# An antibody Fv against a Cronobacter sakazakii DUF551 protein

## The starting design and how it sits

The target is a DUF551 domain-containing protein from Cronobacter sakazakii, possibly just one domain of it, and the binder is a 226-residue antibody Fv. All structures here are modeled, so every effect on binding is a prediction and not a measurement.

Target sequence: MEWIKCSERMPPDETPVLVNFNGEPRIGEIRWDHPTNEESYQSFRYWDCPYNDGQSWEVFDITHWMPLPAMPAE

Starting design: VH: QVQLKESGPGLVAPSQSLSITCTVSGFSLTDKIVHWVRQPPGKGLEWLGVIYPNGDTDYNSALMSRLSINRDNSKSQVFLKLNSLQTDDTAIYYCARFSVGGTPFKAYWGQGTLVTVSA VL: DIQMTQSPASLSASVGETVTITCRASENIRGEVAWYQHKQGKSPQLLVYNANILAEGVPSRFSGSGSGTQFSLKINSLQPEDFGSYYCQHYQTAPLTFGGGTKLEIK

Here is the predicted structure of the unmutated complex.
Amino acid sequence: MEWIKCSERMPPDETPVLVNFNGEPRIGEIRWDHPTNEESYQSFRYWDCPYNDGQSWEVFDITHWMPLPAMPAE
Amino acid sequence: QVQLKESGPGLVAPSQSLSITCTVSGFSLTDKIVHWVRQPPGKGLEWLGVIYPNGDTDYNSALMSRLSINRDNSKSQVFLKLNSLQTDDTAIYYCARFSVGGTPFKAYWGQGTLVTVSA
Amino acid sequence: DIQMTQSPASLSASVGETVTITCRASENIRGEVAWYQHKQGKSPQLLVYNANILAEGVPSRFSGSGSGTQFSLKINSLQPEDFGSYYCQHYQTAPLTFGGGTKLEIK
């Protein structure tokens, strides 16, 4: 398995992946914040931690990602 | 308060090396990315490169053979080095931070430092 | 790398006129665009982010629009302080490239 540089290719939206946060592996996913009002606002992109409520990172705080390994057979 | 301030040599001869220091305050270099941008006289803004919180760097491909970005976290300083200077490297050099994914988005710029490359 | 093609490169207008500056991205960047005003001797000043959201303290005569690959900055009722240079910038991924700029001059 190989770390992928975010500047080369980002993971698919809303897909949990391993991220390298300052040398520590974490689980994160790229998400777009909800529109707060009508068509006048566009979504904001950020890293969300799906297993740690309220945890998020700015886009460029994460430089590398890797797909999560497949679940064990059986 | 987030602040960035550049300090550079002013005048430098061609073929020499340029070194500019960006001193930051209000955040840690291990937490946030820092970018370098320059503007040659009469021309547009040119992105030069970036140093990430983990110390990795990315550079403008046209300059990457001459350009390096380093830092000293204990002094809150980022360094830009550009080798083999040419007269068209004359520019105002900025360090900047862009809070992508922050709410609201913010752009923090240093005040810029003019570097003139002249014989 | 994502390229930002900005037009026009220069523009002459009178106080009170309305002007529009455009940027085209070489690939879909949704709304990850900022617009800056840059006056001689000063740092770039953020006007608009996320394509259409005004930055704090920016007069309402400025507005941004667009998504995907096509973006615009509109300045209604030009004031003397609005003359200077304007830049779009994408921030989807490094390098965070700028448009070529628009120099807005008094007619």
């Amino acid at each position: 398995m190989e770390w992928i540089k975010c500047s080369e290719r980002m993971p698919p939206d809303e897909t949990p992946v391993l991220v390298n946060f300052n040398g520590e592996p974490r689980i994160g996913e790229i998400r777009w914040d909800h529109p707060t009002n009508e068509e006048s606002y566009q979504s904001f992109r950020y890293w969300d931690c799906p297993y740690n409520d309220g945890q998020s990172w700015e886009v460029f705080d994460i430089t590398h990602w890797m797909p999560l390994p497949a679940m064990p057979a059986e | 308060q987030v602040q960035l301030k550049e300090s550079g040599p002013g005048l430098v001869a061609p073929s020499q090396s340029l070194s500019i220091t960006c001193t930051v305050s209000g955040f840690s270099l291990t937490d946030k990315i820092v970018h370098w941008v320059r503007q040659p006289p009469g021309k547009g803004l040119e992105w030069l490169g970036v140093i990430y919180p983990n110390g990795d760097t990315d550079y403008n491909s046209a300059l990457m053979s001459r350009l390096s970005i380093n830092r000293d976290n204990s002094k809150s300083q980022v360094f830009l080095k550009l080798n083999s200077l040419q007269t068209d490297d004359t520019a105002i050099y900025y360090c900047a931070r862009f809070s992508v994914g922050g709410t609201p988005f913010k752009a923090y710029w240093g005040q810029g430092t003019l570097v003139t490359v002249s014989a | 790398d994502i390229q930002m093609t900005q037009s026009p490169a220069s523009l002459s207008a009178s106080v009170g006129e309305t002007v529009t500056i455009t940027c085209r991205a070489s690939e879909n960047i949704r709304g990850e665009v900022a617009w800056y005003q840059h006056k001689q001797g000063k740092s770039p000043q953020l006007l608009v982010y996320n394509a259409n959201i005004l930055a704090e303290g920016v007069p309402s005569r400025f507005s941004g629009s667009g998504s995907g690959t096509q973006f615009s900055l509109k300045i209604n009722s030009l004031q003397p302080e609005d003359f200077g240079s304007y830049y779009c910038q994408h921030y989807q991924t490094a390098p965070l490239t700028f448009g070529g700029g628009t120099k807005l001059e008094i007619k």

Binder residues are labeled VH or VL and numbered sequentially along each chain, without an antibody numbering scheme.

VH covers the target loop from Glu58 to Thr63. VH Lys32 forms salt bridges with target Glu58 and Asp61, while VH Tyr52 and Asn54 meet target Thr63. Target Phe60 lies against VH Ile33, VH Val100 and VL Leu96. The rest of the VL contact falls on target Trp32 and the stretch from Tyr41 to Arg45, where VL Glu32 pairs with the arginine.

Each mutant is built on and compared with the current lead, which is initially this design.

## Around the heavy and light chain loops

The first mutant is VH p.Gly101Tyr, in CDR-H3, where the glycine grazes target Arg45, Tyr46, Glu58 and Val59. The mutation is predicted to impair binding severely, and no reliable pose emerges. With so many target residues close by, there is probably no room for a ring.

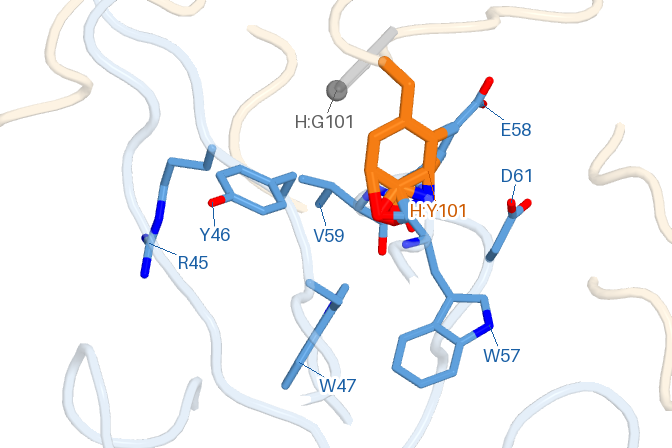
VH p.Gly101Tyr near target Arg45, Tyr46, Glu58 and Val59, with the old side chain gray, the new one orange and target residues blue. Here and below, any dashes link polar atoms that lie close in one sampled model; the discussion ignores those that don't recur across predictions.

VL p.Asn50Tyr replaces a CDR-L2 asparagine that hydrogen-bonds to the backbone of target Gln42 and Ser43. Binding is predicted to suffer, and the mutant's placement is uncertain. A compact amide suits exposed backbone, and tyrosine likely cannot reproduce its geometry.

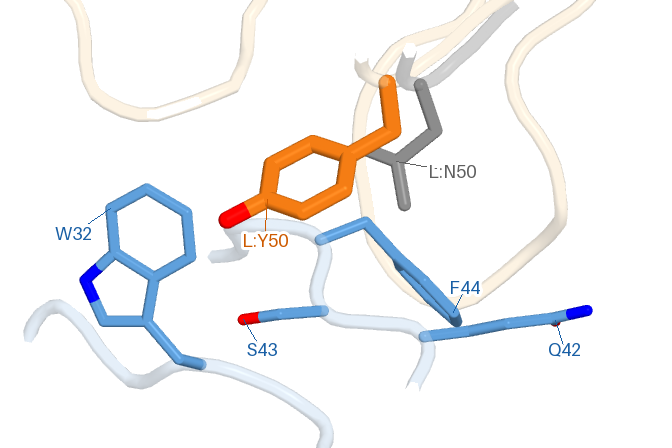
VL p.Asn50Tyr beside target Trp32, Gln42 and Ser43.

In CDR-L1, VL p.Arg30Tyr changes an arginine that rests against target Trp32. This is predicted to impair binding, with no dependable pose to inspect. Arginine can lay its flexible chain and positive charge over an indole ring, which a stiffer, neutral tyrosine may do less well.

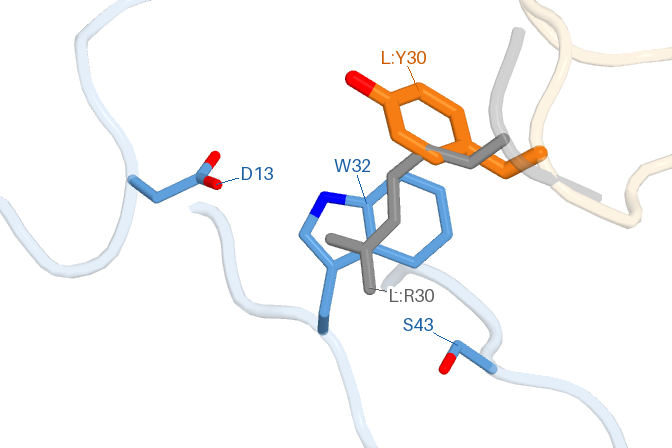
VL p.Arg30Tyr with target Asp13, Trp32 and Ser43.

VH p.Asn54Ser shortens a CDR-H2 residue that both touches and hydrogen-bonds to target Thr63. The prediction is impaired binding and an unsettled pose. Serine is still polar but may be too short to reach the threonine.

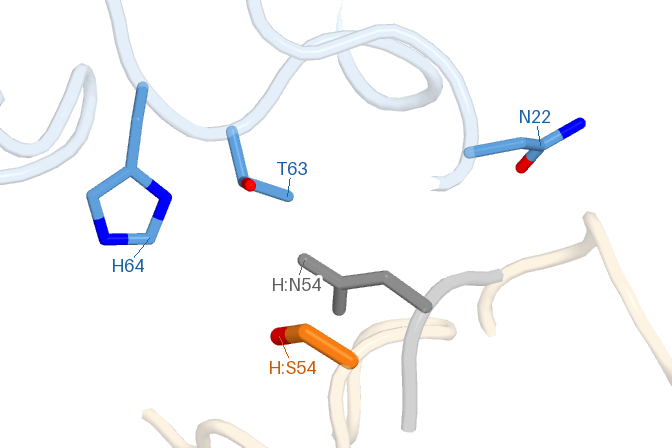
VH p.Asn54Ser near target Asn22, Thr63 and His64.

VH p.Gly101Arg/VL p.Asn50Glu revisits the glycine beside target Arg45 and Val59 and the asparagine bonded to the Gln42 and Ser43 backbone. Together they are predicted to impair binding sharply, and the complex cannot be placed with confidence. Either could be responsible: arginine adds bulk, as tyrosine did, and glutamate lacks the amide's hydrogen-bond donor.

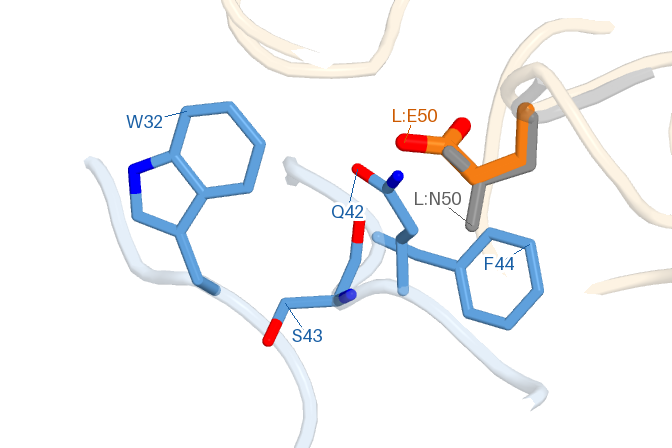
VL p.Asn50Glu, laid onto the earlier design's pose, near target Gln42, Ser43 and Phe44.

## The CDR-L2 edge

VL p.Asn52Asp puts a charge on a residue that only brushes target Ser40, Tyr41 and Gln42. Predicted binding is essentially unchanged, so the mutation is not kept. The aspartate contacts and hydrogen-bonds to target Ser40 and also bonds to the Tyr41 backbone, while VL Ser67 gains a hydrogen bond to target Gln42. These bonds may simply replace ones otherwise made with water.

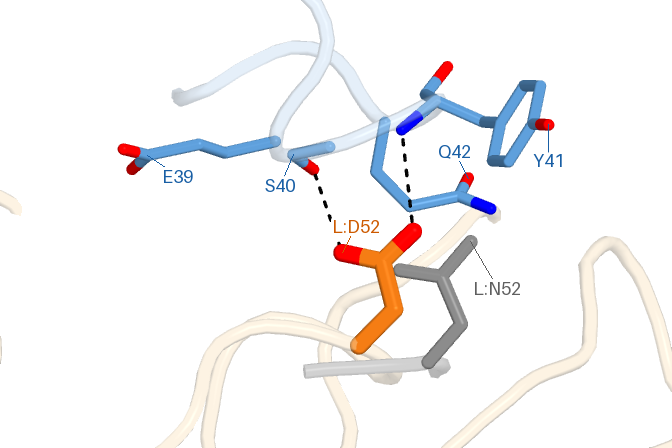
VL p.Asn52Asp alongside target Ser40, Tyr41 and Gln42.

## Target Glu58 to Phe60 and the neighboring loop

VH p.Val100Gly/VL p.Gly31Ser alters two loops. The CDR-H3 valine lies against target Val59 and Phe60 and shares a backbone hydrogen bond with Val59, while the CDR-L1 glycine just reaches target Gln42. The pair is predicted to impair binding and yields no trustworthy pose. Losing the valine's fit against two nonpolar residues is a plausible cause, but neither mutation is tested alone.

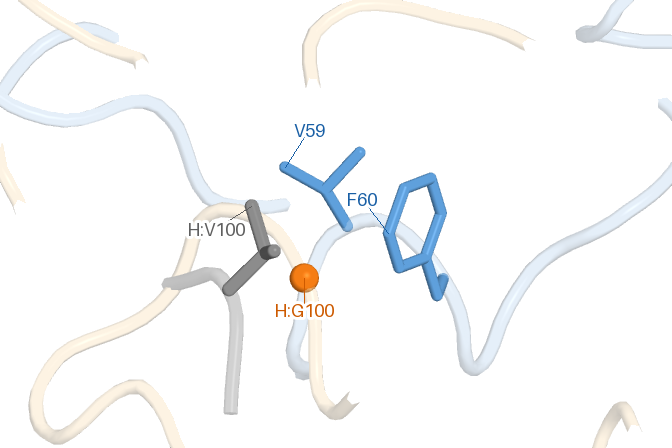
VH p.Val100Gly opposite target Val59 and Phe60.

VL p.Leu96Gln exchanges the CDR-L3 leucine that sits against target Phe60. A large impairment of binding is predicted, and the pose is unresolved. Glutamine is similar in size, so the likely problem is a polar amide where the phenyl ring needs a hydrophobic partner.

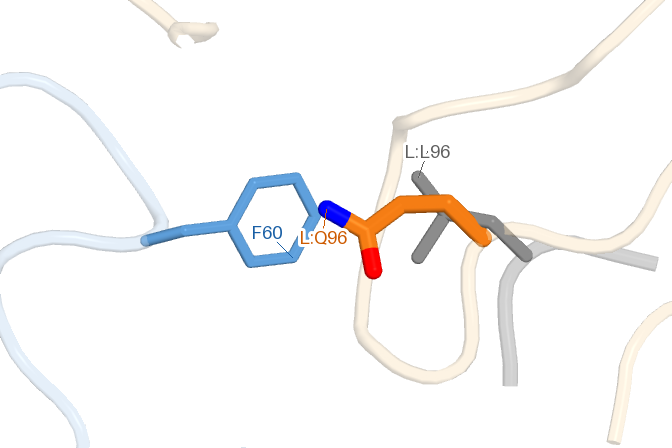
VL p.Leu96Gln next to target Phe60.

VH p.Ser99Asp affects a CDR-H3 serine in marginal contact with target Glu58. It is predicted to impair binding greatly, leaving no convincing pose. Repulsion between two neighboring carboxylates is the simplest explanation.

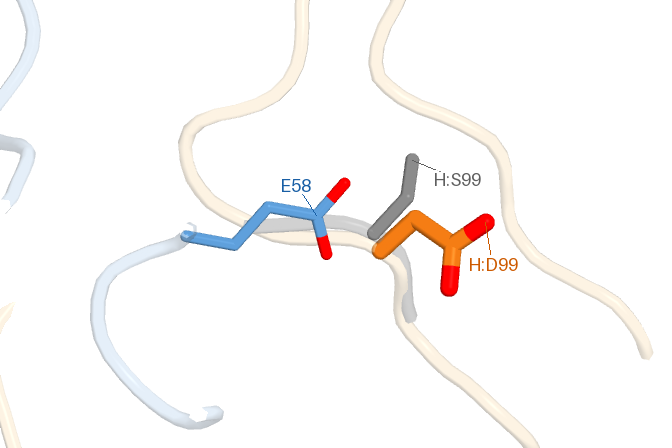
VH p.Ser99Asp facing target Glu58.

VH p.Gly101Tyr/VL p.Ile53Phe combines the earlier substitution of the glycine near target Arg45 and Val59 with a change to the CDR-L2 isoleucine that contacts target Tyr41. Binding is predicted to be heavily impaired, and the model settles on no clear arrangement. The tyrosine has a large effect by itself, so this says little about the phenylalanine.

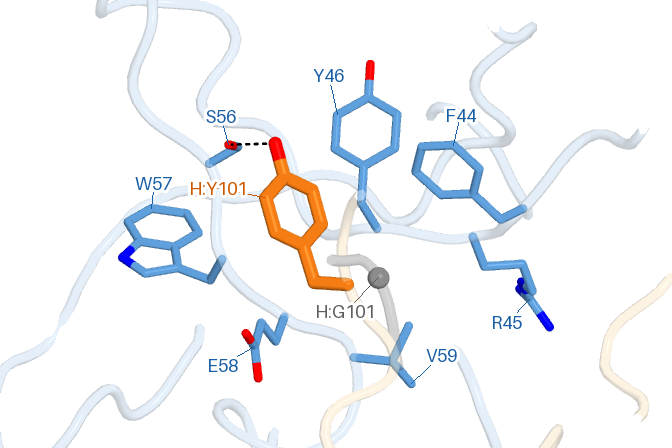
VH p.Gly101Tyr among target Arg45, Tyr46, Trp57, Glu58 and Val59.

VH p.Val100Leu/VL p.Ile53Val lengthens the side chain on target Val59 and Phe60 and trims the one on target Tyr41. Conservative as they are, the mutations are predicted to impair binding severely, and the docking is uncertain. Shape may matter as much as hydrophobicity at one or both sites.

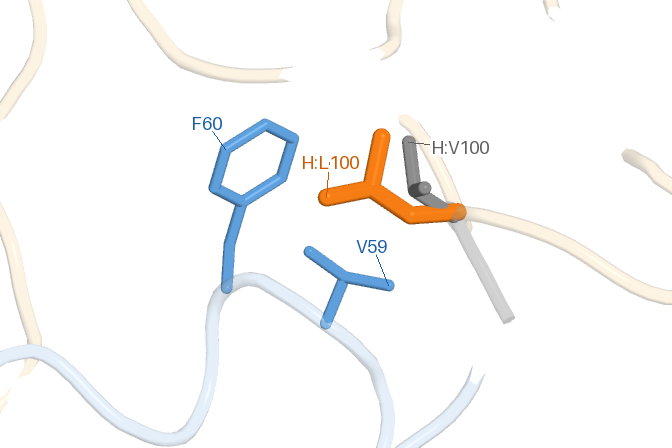
VH p.Val100Leu, laid onto the earlier design's pose, with target Val59 and Phe60.

At the base of CDR-H3, VH p.Arg97Leu removes an arginine that makes only slight contact with target Glu58. The predicted result is a major impairment of binding, without a credible pose. The positive charge may matter more than that light contact suggests, or the arginine may support the loop's shape.

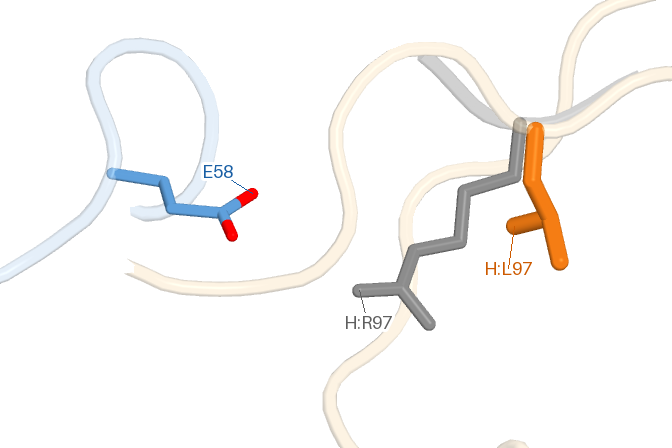
VH p.Arg97Leu, laid onto the earlier design's pose, near target Glu58.

VH p.Arg97Asn puts a polar residue in place of the same arginine beside target Glu58. This too is predicted to impair binding greatly, and the pose is again in doubt. Polarity alone seems insufficient, since both replacements lose arginine's charge and reach.

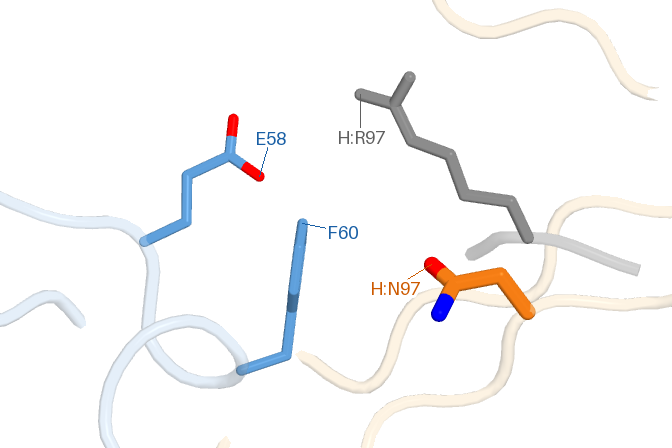
VH p.Arg97Asn with target Glu58 and Phe60.

## CDR-H3, CDR-L1 and target Trp32

VH p.Pro104Ser/VL p.Gly31His changes a CDR-H3 proline with no consistent target contact and the glycine that skims target Gln42. The pair is predicted to improve binding and becomes the current lead. VL His31 lies against target Trp32 and hydrogen-bonds to the Ser43 backbone, VH Ser104 lightly touches target Phe44, and VH Ser99 gains a hydrogen bond to target Glu58. Histidine offers both a ring and polar nitrogens, which may suit this mixed surface. Removing the proline could also let CDR-H3 settle differently, so the credit cannot be divided.

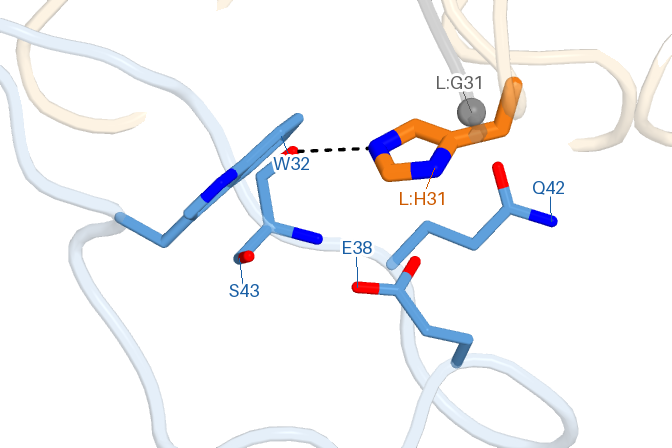
VL p.Gly31His near target Trp32, Gln42 and Ser43.

## CDR-L3, CDR-H2 and the target's N-terminal loop

VL p.Thr93Leu replaces a CDR-L3 threonine at the fringe of target Cys6, Ser7 and Phe60. Binding is predicted to improve, and the mutation joins the current lead. The leucine reaches target Met10, and elsewhere VH Asp31 comes against target Phe21. A longer, nonpolar side chain probably covers surface that threonine leaves open.

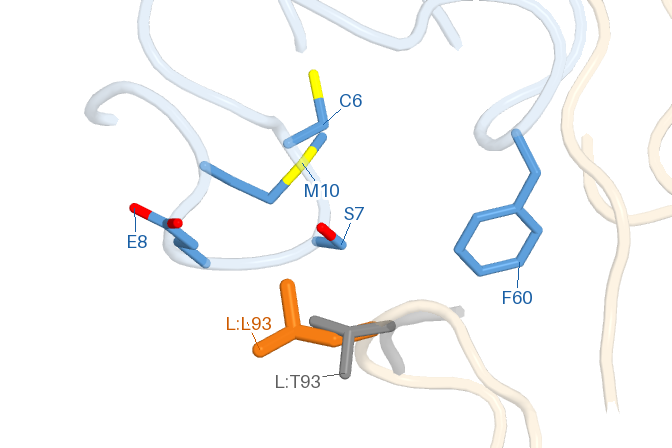
VL p.Thr93Leu with target Cys6, Ser7, Met10 and Phe60.

VH p.Tyr52Lys swaps out the CDR-H2 ring that leans on target Thr63. It is predicted to impair binding drastically, no firm pose results, and the current lead stands. Lysine likely gives up a broad contact surface while bringing a charge that threonine cannot balance.

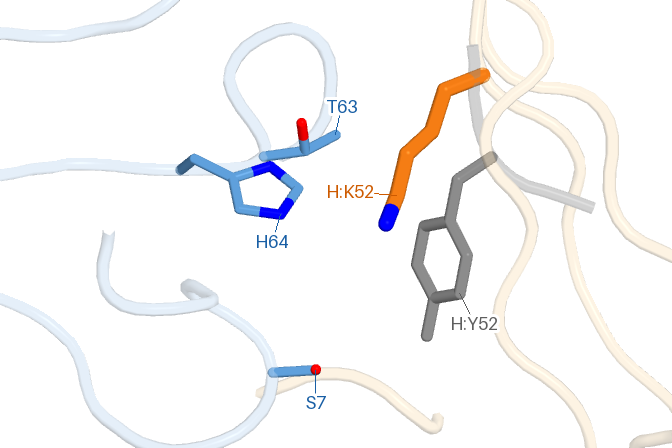
VH p.Tyr52Lys near target Ser7, Thr63 and His64.

VL p.Ala94Ile enlarges a CDR-L3 alanine that touches target Phe60 in the current lead. The mutation is predicted to improve binding and is kept. Isoleucine contacts both target Phe60 and Ser7, probably filling the space between them.

The VH side shifts too. VH Ile33 gains a backbone hydrogen bond to target Asp61, and two starting contacts return: VH Lys32 against target Glu58 and the VH Asn54 bond to target Thr63. VH Asp31 loses both its contact with target Phe21 and an unfavorable approach to target Asp61, while VL Tyr49 leaves target Phe44.

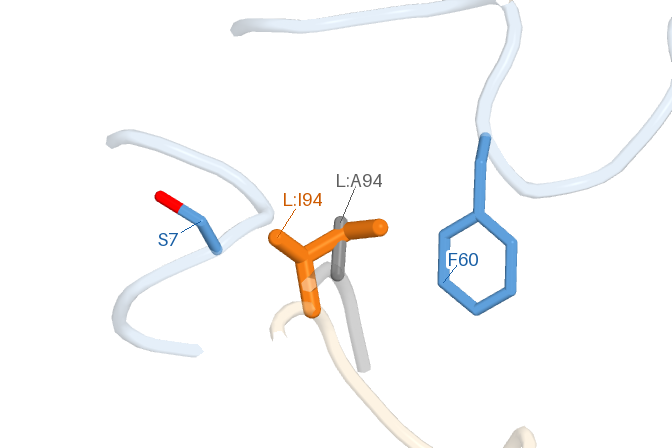
VL p.Ala94Ile with target Ser7 and Phe60.

## The final complex

The best design carries VH p.Pro104Ser/VL p.Gly31His/VL p.Thr93Leu/VL p.Ala94Ile. It is predicted to bind far better than the starting design, though confidence in its modeled interface is only moderate.

Final design: VH: QVQLKESGPGLVAPSQSLSITCTVSGFSLTDKIVHWVRQPPGKGLEWLGVIYPNGDTDYNSALMSRLSINRDNSKSQVFLKLNSLQTDDTAIYYCARFSVGGTSFKAYWGQGTLVTVSA VL: DIQMTQSPASLSASVGETVTITCRASENIRHEVAWYQHKQGKSPQLLVYNANILAEGVPSRFSGSGSGTQFSLKINSLQPEDFGSYYCQHYQLIPLTFGGGTKLEIK

In this model VL Leu93 rests on target Ser7 rather than Met10, so its exact partner is uncertain. VH Asp58 forms a salt bridge with target Lys5, VH Arg97 with target Glu58, and VL Arg30 with target Asp13.

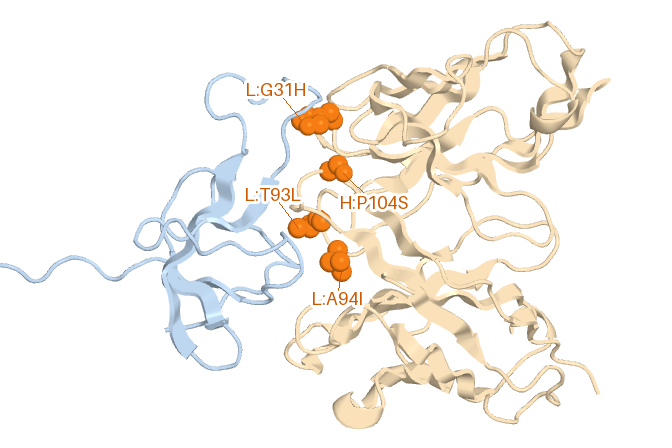
The whole final complex, with the target pale blue, the binder pale orange and side chains that differ from the start as orange spheres.

## What this target wants from a binder

The predictions favor hydrophobic cover around target Phe60 and the nearby N-terminal loop, with leucine at VL 93 and 96 and isoleucine at VL 94. VH Ile33 and Val100 complete the patch, although the valine is only ever changed alongside another residue.

Near target Glu58, they favor positive or hydrogen-bonding partners, with arginine at VH 97 and serine at VH 99 alongside VH Lys32. Target Thr63 is best served by VH Tyr52 and Asn54. Target Trp32 and the adjacent loop backbone suit VL Arg30 and Asn50, while VL His31 is supported only in combination with VH Ser104.

The predictions argue against bulk at VH 101, an acid at VH 99, a polar residue at VL 96, loss of the arginine at VH 97, and lysine at VH 52. Extra hydrogen bonds at the rim, as at VL 52, bring no expected gain, whereas larger nonpolar side chains at VL 93 and 94 each do.